Scientist: The target is dTTP/UTP pyrophosphatase from Deinococci.

Target sequence: MDPRIVLASRSPRRLALLVSIGLDVEVAPADVPETRGAGEPPSDMVARLARDKARAVAERFTGALVIAADTTVAIDDEVLEKPRDAHENTAFLRRLAGRTHVVHTGHCLMLDGRSAREVRTTEVRFRPLDDAEIGWYVASGEGLDKAGGYAVQGLGACLVDTIAGCYTNVVGLSLPSVIASARGLGVRLV

Starting minibinder: MRRVRIRPRGPVPEEARRRFRELEEEFNYLRRNGAPFDDLLIILQLAQELAEENGVLFDAGFFR

Here is the predicted structure of the unmutated complex.
Amino acid sequence: MDPRIVLASRSPRRLALLVSIGLDVEVAPADVPETRGAGEPPSDMVARLARDKARAVAERFTGALVIAADTTVAIDDEVLEKPRDAHENTAFLRRLAGRTHVVHTGHCLMLDGRSAREVRTTEVRFRPLDDAEIGWYVASGEGLDKAGGYAVQGLGACLVDTIAGCYTNVVGLSLPSVIASARGLGVRLV
Amino acid sequence: MRRVRIRPRGPVPEEARRRFRELEEEFNYLRRNGAPFDDLLIILQLAQELAEENGVLFDAGFFR
């Protein structure tokens, strides 16, 4: 008997990923503080936040497989959040251009008081960018609601040279990690 | 291409129920016609906002 799947996230990207592989998903966002601890490494931050989100939702959904995640973009151990405006988006892209940054996603799945947790880290390298290309991308608005100021799909595909790791991790949820974690809890999602 | 359902999880006013049906119809229309990924995400975001405005959760999937 397959448990109900509950996504503890407001992210339309995470929902779309799960639906894309044929899953039936109930969306139940968790409202947990998303602040970084003093000196907390970004990978520890996403692990903690994913766990906090999963626990908060699991209390309401007995018998469900709860899936929670938290994603951040980091370069030089500095977190790049959603840009506040076009100027900050430009600054982020200048900082990422021609360099490798990392995307960390913390995952926490819970079922019947048991949990499976994983942090997945993926390296993303941008090609060199000139100011005209950066201006073109920022003017599209595509990156304004995204950590790091870009999307790996759509127009942002023109910025990314290589990805070393998991593509869906860069989108916002590592599907391989979710599938493996669910199997560790005795659930076959695919 | 299989149809995705987008549904409230609980009682909502008729107007909100109609709006969920409209979002579902638009989502599937966009999918069938190859709309950009971001257009699909906007619909899911609107579904989340509509659910929150009405104090309910929502689900998405095929529900065969």
């Amino acid at each position: 008997m397959d448990p109900r799947i509950v996504l503890a996230s407001r992210s339309p990207r995470r929902l779309a990923l799960l639906v894309s592989i044929g899953l039936d998903v109930e969306v139940a966002p968790a409202d947990v503080p998303e602040t970084r601890g003093a000196g907390e490494p970004p990978s520890d931050m996403v692990a903690r936040l994913a766990r906090d989100k999963a626990r908060a939702v699991a209390e309401r959904f007995t018998g469900a497989l709860v899936i929670a995640a938290d994603t951040t973009v980091a370069i030089d151990d500095e977190v790049l959040e959603k840009p506040r405006d076009a100027h900050e988006n430009t600054a982020f892209l200048r900082r990422l251009a021609g360099r490798t940054h990392v995307v960390h996603t913390g995952h926490c799945l819970m079922l019947d008081g048991r949990s499976a947790r994983e942090v997945r880290t993926t390296e993303v390298r941008f090609r060199p960018l000139d100011d005209a290309e950066i201006g073109w991308y920022v003017a599209s608005g595509e990156g304004l609601d995204k950590a790091g100021g870009y999307a790996v799909q759509g127009l942002g595909a023109c910025l990314v040279d290589t990805i070393a790791g998991c593509y869906t991790n860069v989108v916002g949820l590592s599907l391989p990690s979710v599938i493996a974690s669910a199997r560790g809890l005795g659930v076959r999602l695919v | 291409m299989r149809r995705v359902r987008i549904r409230p999880r609980g009682p909502v006013p008729e107007e909100a129920r109609r709006r969920f049906r409209e979002l579902e119809e638009e989502f599937n229309y966009l999918r069938r016609n190859g709309a950009p990924f971001d257009d699909l995400l906007i619909i899911l975001q609107l579904a989340q906002e509509l659910a929150e405005e009405n104090g309910v959760l929502f689900d998405a999937g095929f529900f065969r």

All structures and binding effects here are computed predictions, not laboratory measurements.

Binder Asp38, in helix 2, sits near the like-charged target Glu142. Does mutating aspartate 38 to tyrosine leave binding unchanged?

Colleague: No, predicted binding falls sharply, and the mutant has no reliable bound structure. Removing a repulsion ought to help, so perhaps the ring is too bulky. The starting design remains our reference.

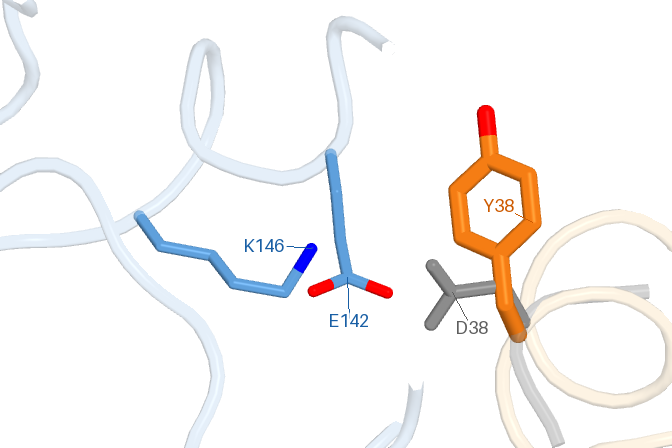
Aspartate 38 to tyrosine, overlaid on the reference pose near target Glu142 and Lys146, with the old side chain gray, the new orange and target residues blue. In every panel, a dashed line is a polar contact in that particular model; the text goes by what most predictions agree on, which may be fewer bonds.

Scientist: Binder Phe58, in strand 2, rests against target Leu15 and Val27 and pairs backbones with Val27. Is the binder improved by changing phenylalanine 58 to lysine?

Colleague: It appears not; modelled binding is far worse. No clear docking emerges, probably because a charge suits that nonpolar patch poorly.

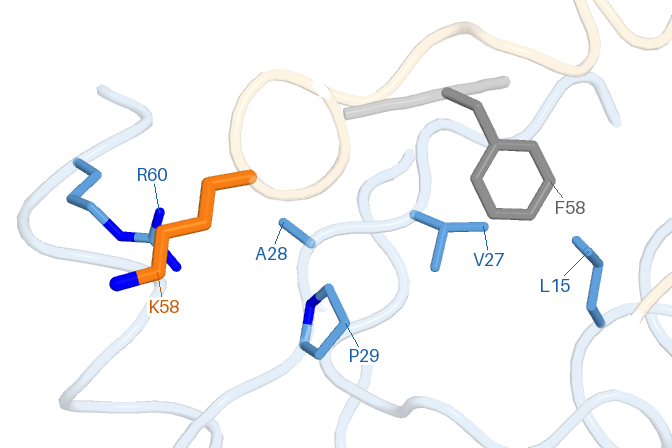
Phenylalanine 58 to lysine on the reference pose, with target Leu15, Val27, Ala28, Pro29 and Arg60.

Scientist: Binder Ala60, on the same strand, touches target Leu15 and hydrogen-bonds to Val25, backbone to backbone. If the reference acquires alanine 60 to leucine, which way does binding move?

Colleague: Steeply downward, the predictions say. The complex becomes uncertain; a larger side chain may hold the paired strands apart.

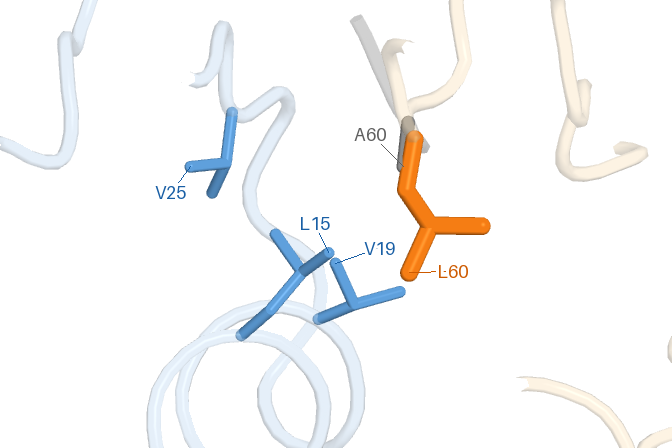
Alanine 60 to leucine, with target Leu15, Val19 and Val25.

Scientist: Binder Leu57, in a loop, lies against target Ala28 and Phe61. Does leucine 57 to aspartate leave binding unchanged?

Colleague: No, computed binding drops greatly. The binder shifts, and Asp57 takes over from its Glu52 in a salt bridge with target Arg10. Contacts form elsewhere, but binder Phe58 leaves target Leu15. The lost nonpolar packing probably outweighs the gains.

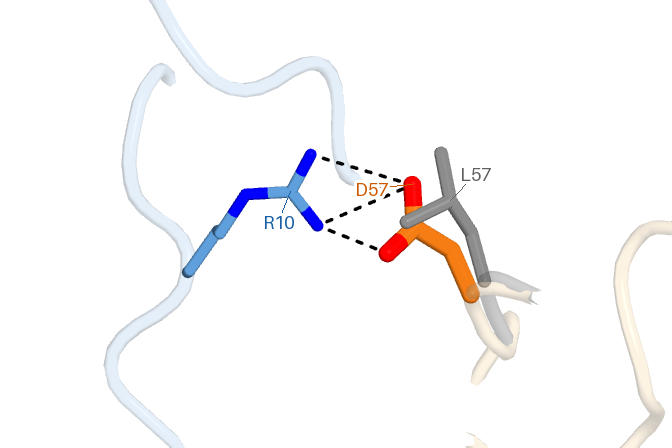
Leucine 57 to aspartate near target Arg10, with the old binder overlaid on the new pose.

Scientist: Binder Gln45, in helix 2, just grazes target Pro12. Is glutamine 45 to glutamate an improvement?

Colleague: It appears not; predicted binding is much weaker, with no dependable placement. So slight a contact explains little, though a charge may be costly where the interface excludes water.

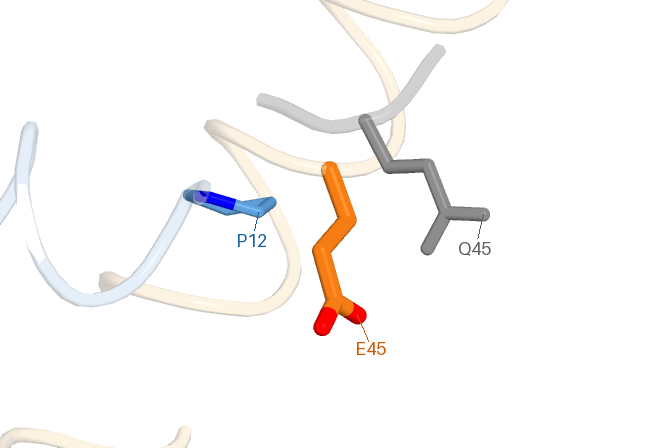
Glutamine 45 to glutamate, with target Pro12.

Scientist: Further along that helix, Glu52 forms the salt bridge with target Arg10. Where would glutamate 52 to valine take binding?

Colleague: Far downward, by the predictions. Valine makes no lasting target contact, which suggests the charge pair matters.

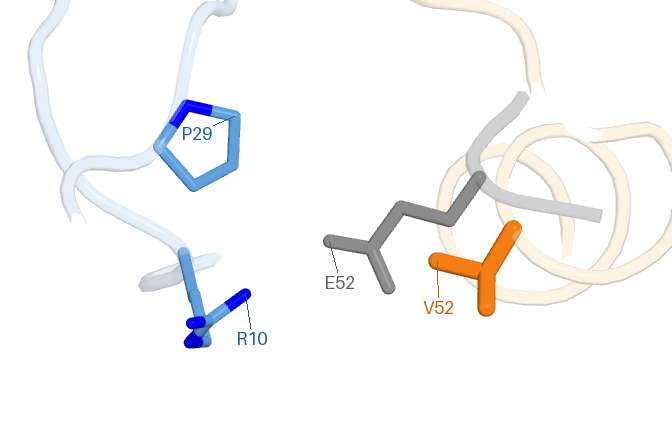
Glutamate 52 to valine, with target Arg10 and Pro29.

Scientist: Binder Ile42, also in helix 2, has no consistent contact with the target. Does isoleucine 42 to arginine leave binding as it is?

Colleague: No, predicted binding goes up, and this mutant becomes the reference. Arg42 has no regular partner either. Binder Arg5 gains a salt bridge with target Asp24, while binder Phe62 loses target Val19 and binder Phe63 loses Asp24. These changes don't clearly explain the gain.

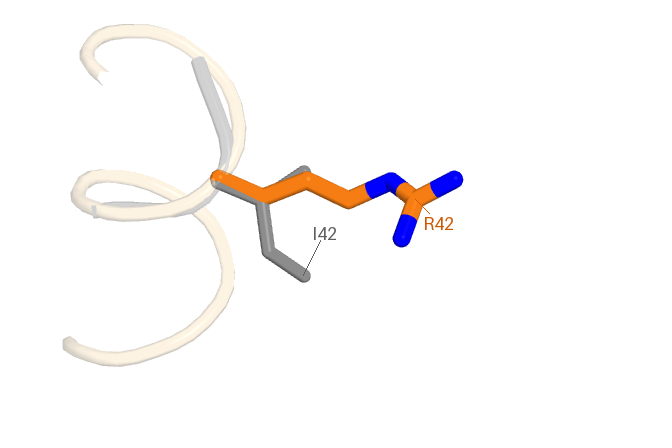
Isoleucine 42 to arginine, with no target residue near enough to draw.

Scientist: Binder Arg9, in a loop, packs and forms a salt bridge with target Glu26, but lies near the positive target Arg4. Does arginine 9 to tyrosine improve the binder?

Colleague: Apparently not; modelled binding worsens greatly. Tyrosine still touches Glu26 and hydrogen-bonds to Arg4, but that seemingly cannot replace the salt bridge.

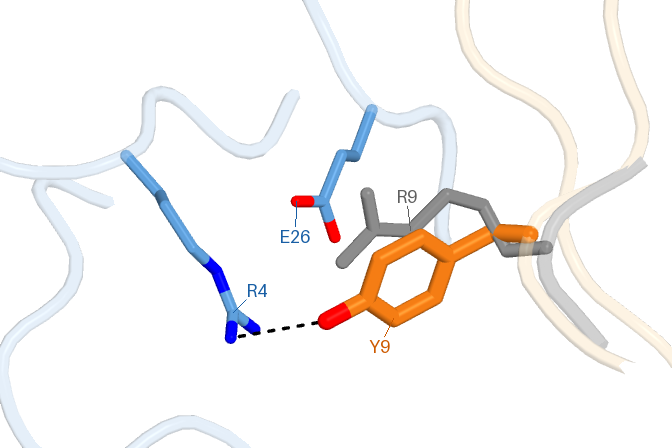
Arginine 9 to tyrosine, with target Arg4 and Glu26.

Scientist: Phe63, in the binder's tail, now has no stable target contact. If the reference acquires phenylalanine 63 to proline, which way does binding go?

Colleague: Upward, as computed, so the reference now carries Pro63 alongside Arg42. Proline settles against target Asp24, binder Phe62 regains target Val19, and binder Arg64 reaches target Asp2. The Arg5 salt bridge goes, and binder Asp59 nears the like-charged target Glu26. Proline's rigidity may steady the tail.

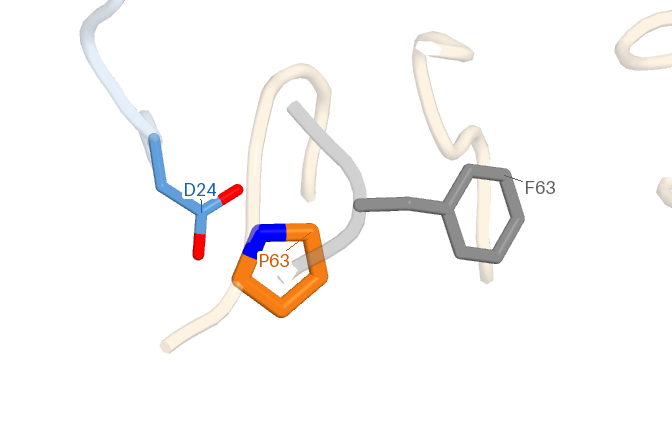
Phenylalanine 63 to proline near target Asp24, with the old binder overlaid on the new pose.

Scientist: Binder Asp38 is still near target Glu142. Does aspartate 38 to glutamate leave binding unchanged?

Colleague: No, predicted binding goes down. The repulsion persists, binder Arg64 loses target Asp2, and binder Asp59 now neighbors target Asp24 instead of Glu26. With tyrosine also unfavorable, this position may prefer a short side chain.

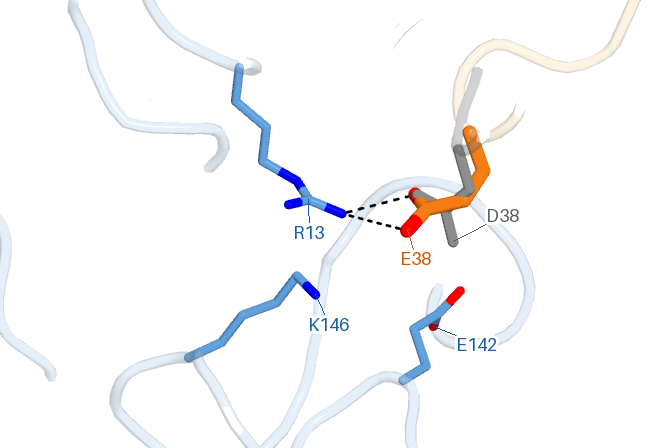
Aspartate 38 to glutamate, with target Arg13, Glu142 and Lys146.

Scientist: The binder's own Glu26, in helix 1, makes no sustained target contact. Is the binder improved by glutamate 26 to leucine?

Colleague: It appears not; computed binding is far weaker. Leucine finds no partner, while binder Phe62 loses its backbone hydrogen bond to target Asp24 and binder Arg64 leaves target Asp2. The effect seems indirect, and its cause is unclear.

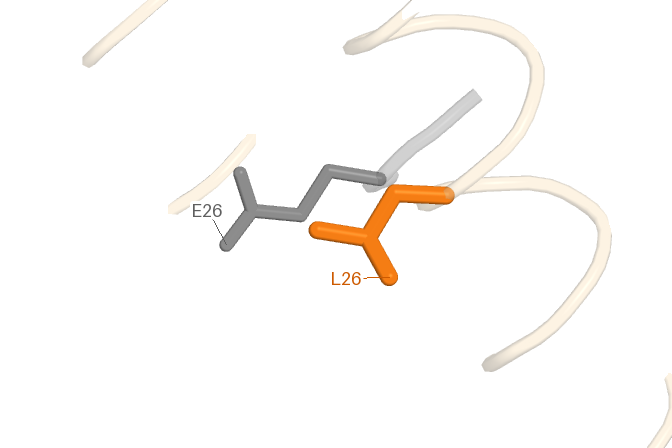
Binder glutamate 26 to leucine, with no target residue near enough to draw.

Scientist: Besides that hydrogen bond, Phe62 in the tail leans on target Val19 and Gly22. Which direction would phenylalanine 62 to isoleucine move binding?

Colleague: Downward, in the predictions. Isoleucine only brushes target Gly22, Leu23 and Asp24, and probably lacks the ring's reach toward Val19.

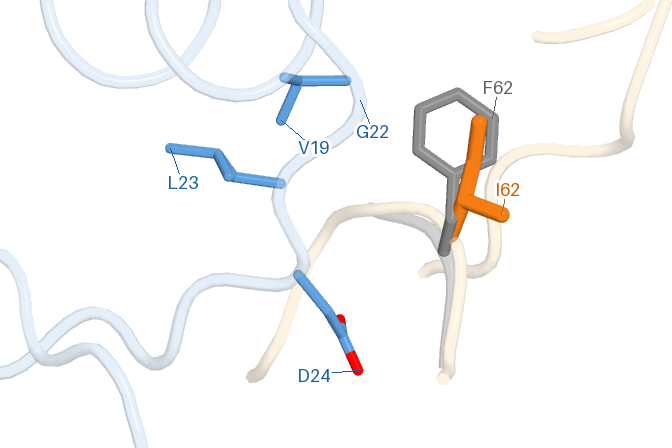
Phenylalanine 62 to isoleucine, with target Val19, Gly22, Leu23 and Asp24.

Scientist: Binder Gly61, just past strand 2, lightly touches target Val19, Leu23 and Asp24. Is binding the same with glycine 61 to histidine?

Colleague: No, it is predicted to fall a long way, and no convincing complex forms. There may be no room for a side chain, or the backbone may need glycine's flexibility.

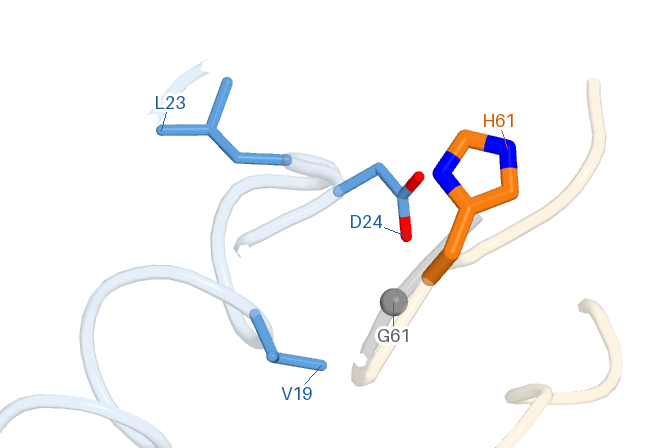
Glycine 61 to histidine on the reference pose, with target Val19, Leu23 and Asp24.

Scientist: Back at binder Leu57, against target Ala28 and Phe61, does leucine 57 to phenylalanine improve things?

Colleague: It appears not; modelled binding is much worse. The ring keeps those partners and adds target Val27 and Pro29, and binder Arg5 pairs with target Asp24. But binder Phe62 loses its hydrogen bond to Asp24, so the extra bulk may disturb how the strand and tail sit.

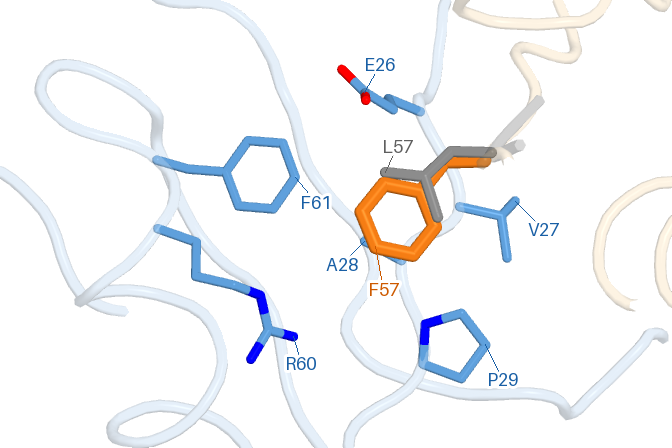
Leucine 57 to phenylalanine, with target Val27, Ala28, Pro29 and Phe61 among the residues drawn.

Scientist: Binder Asp59, in strand 2, presses against target Glu26, another acid. If the reference acquires aspartate 59 to serine, where does binding go?

Colleague: Upward, by the predictions, and Ser59 joins the reference. Serine merely skims target Asp24, Val25 and Glu26, so the benefit probably comes from removing a negative charge beside an acidic strand.

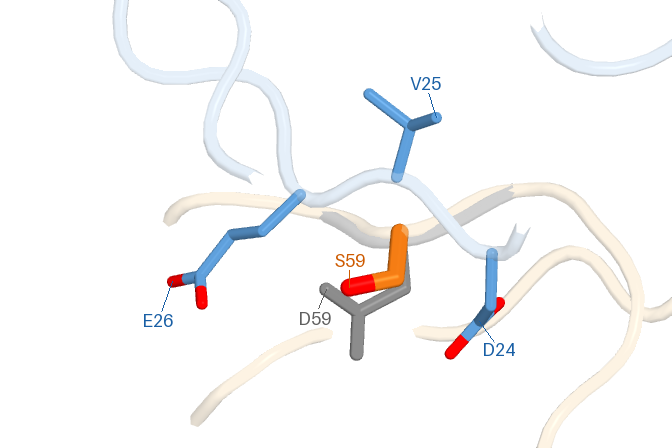
Aspartate 59 to serine, with target Asp24, Val25 and Glu26.

Scientist: Binder Phe58 still covers target Leu15 and Val27 and keeps its backbone bond to Val27. In this reference, does phenylalanine 58 to lysine leave binding unchanged?

Colleague: No, predicted binding again drops steeply, without a trustworthy bound structure. The need for a nonpolar side chain seems to hold in both backgrounds.

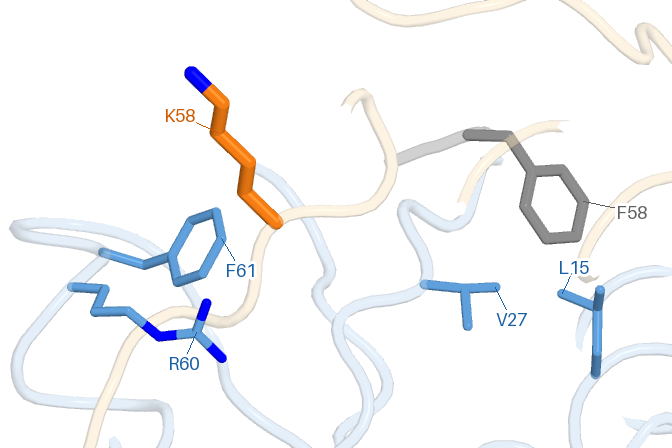
Phenylalanine 58 to lysine on the reference pose, with target Leu15, Val27, Arg60 and Phe61.

Scientist: Which design ranks best overall?

Colleague: The one combining isoleucine 42 to arginine, phenylalanine 63 to proline and aspartate 59 to serine. It is predicted to bind far better than the start, and its interface is modelled with confidence.

Its sequence: MRRVRIRPRGPVPEEARRRFRELEEEFNYLRRNGAPFDDLLRILQLAQELAEENGVLFSAGFPR

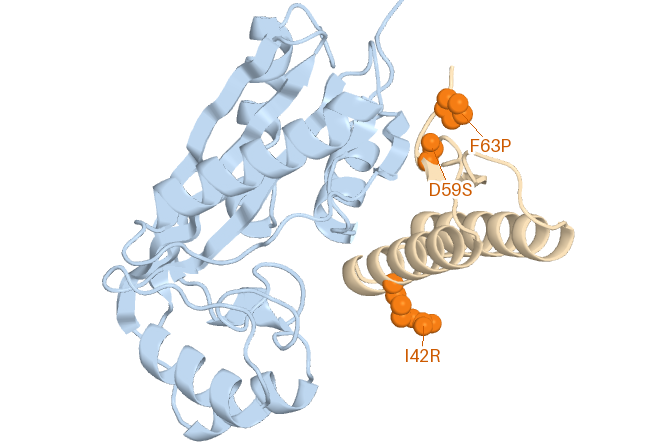
The final complex, with the target pale blue, the binder pale orange and the side chains that differ from the start as orange spheres.

Scientist: What does this target want from a binder?

Colleague: The predictions favor a strand that pairs with the target's own, through backbone bonds from binder Phe58 and Ala60 to target Val27 and Val25. Around it they favor closely fitted nonpolar residues: leucine at binder position 57, phenylalanine at 58 over target Leu15 and Val27, and phenylalanine at 62 over target Val19. Binder positions 60 and 61 do best small, with neutral serine at 59 and proline at 63.

Helix 2 lays binder Phe37, Leu41 and Leu44 on the target helix around Pro12 to Ala16, though no mutant tests them. On that binder helix, the predictions favor short aspartate at 38, neutral glutamine at 45 and, for unclear reasons, arginine at 42. They also favor keeping the salt bridges from binder Arg9 to target Glu26 and from binder Glu52 to target Arg10.

They disfavor charges on the nonpolar patches, an acid facing the target's acidic strand, and added bulk at binder positions 38, 57, 60 and 61. Even replacing a residue without a target partner, such as binder Glu26, can carry a large predicted cost.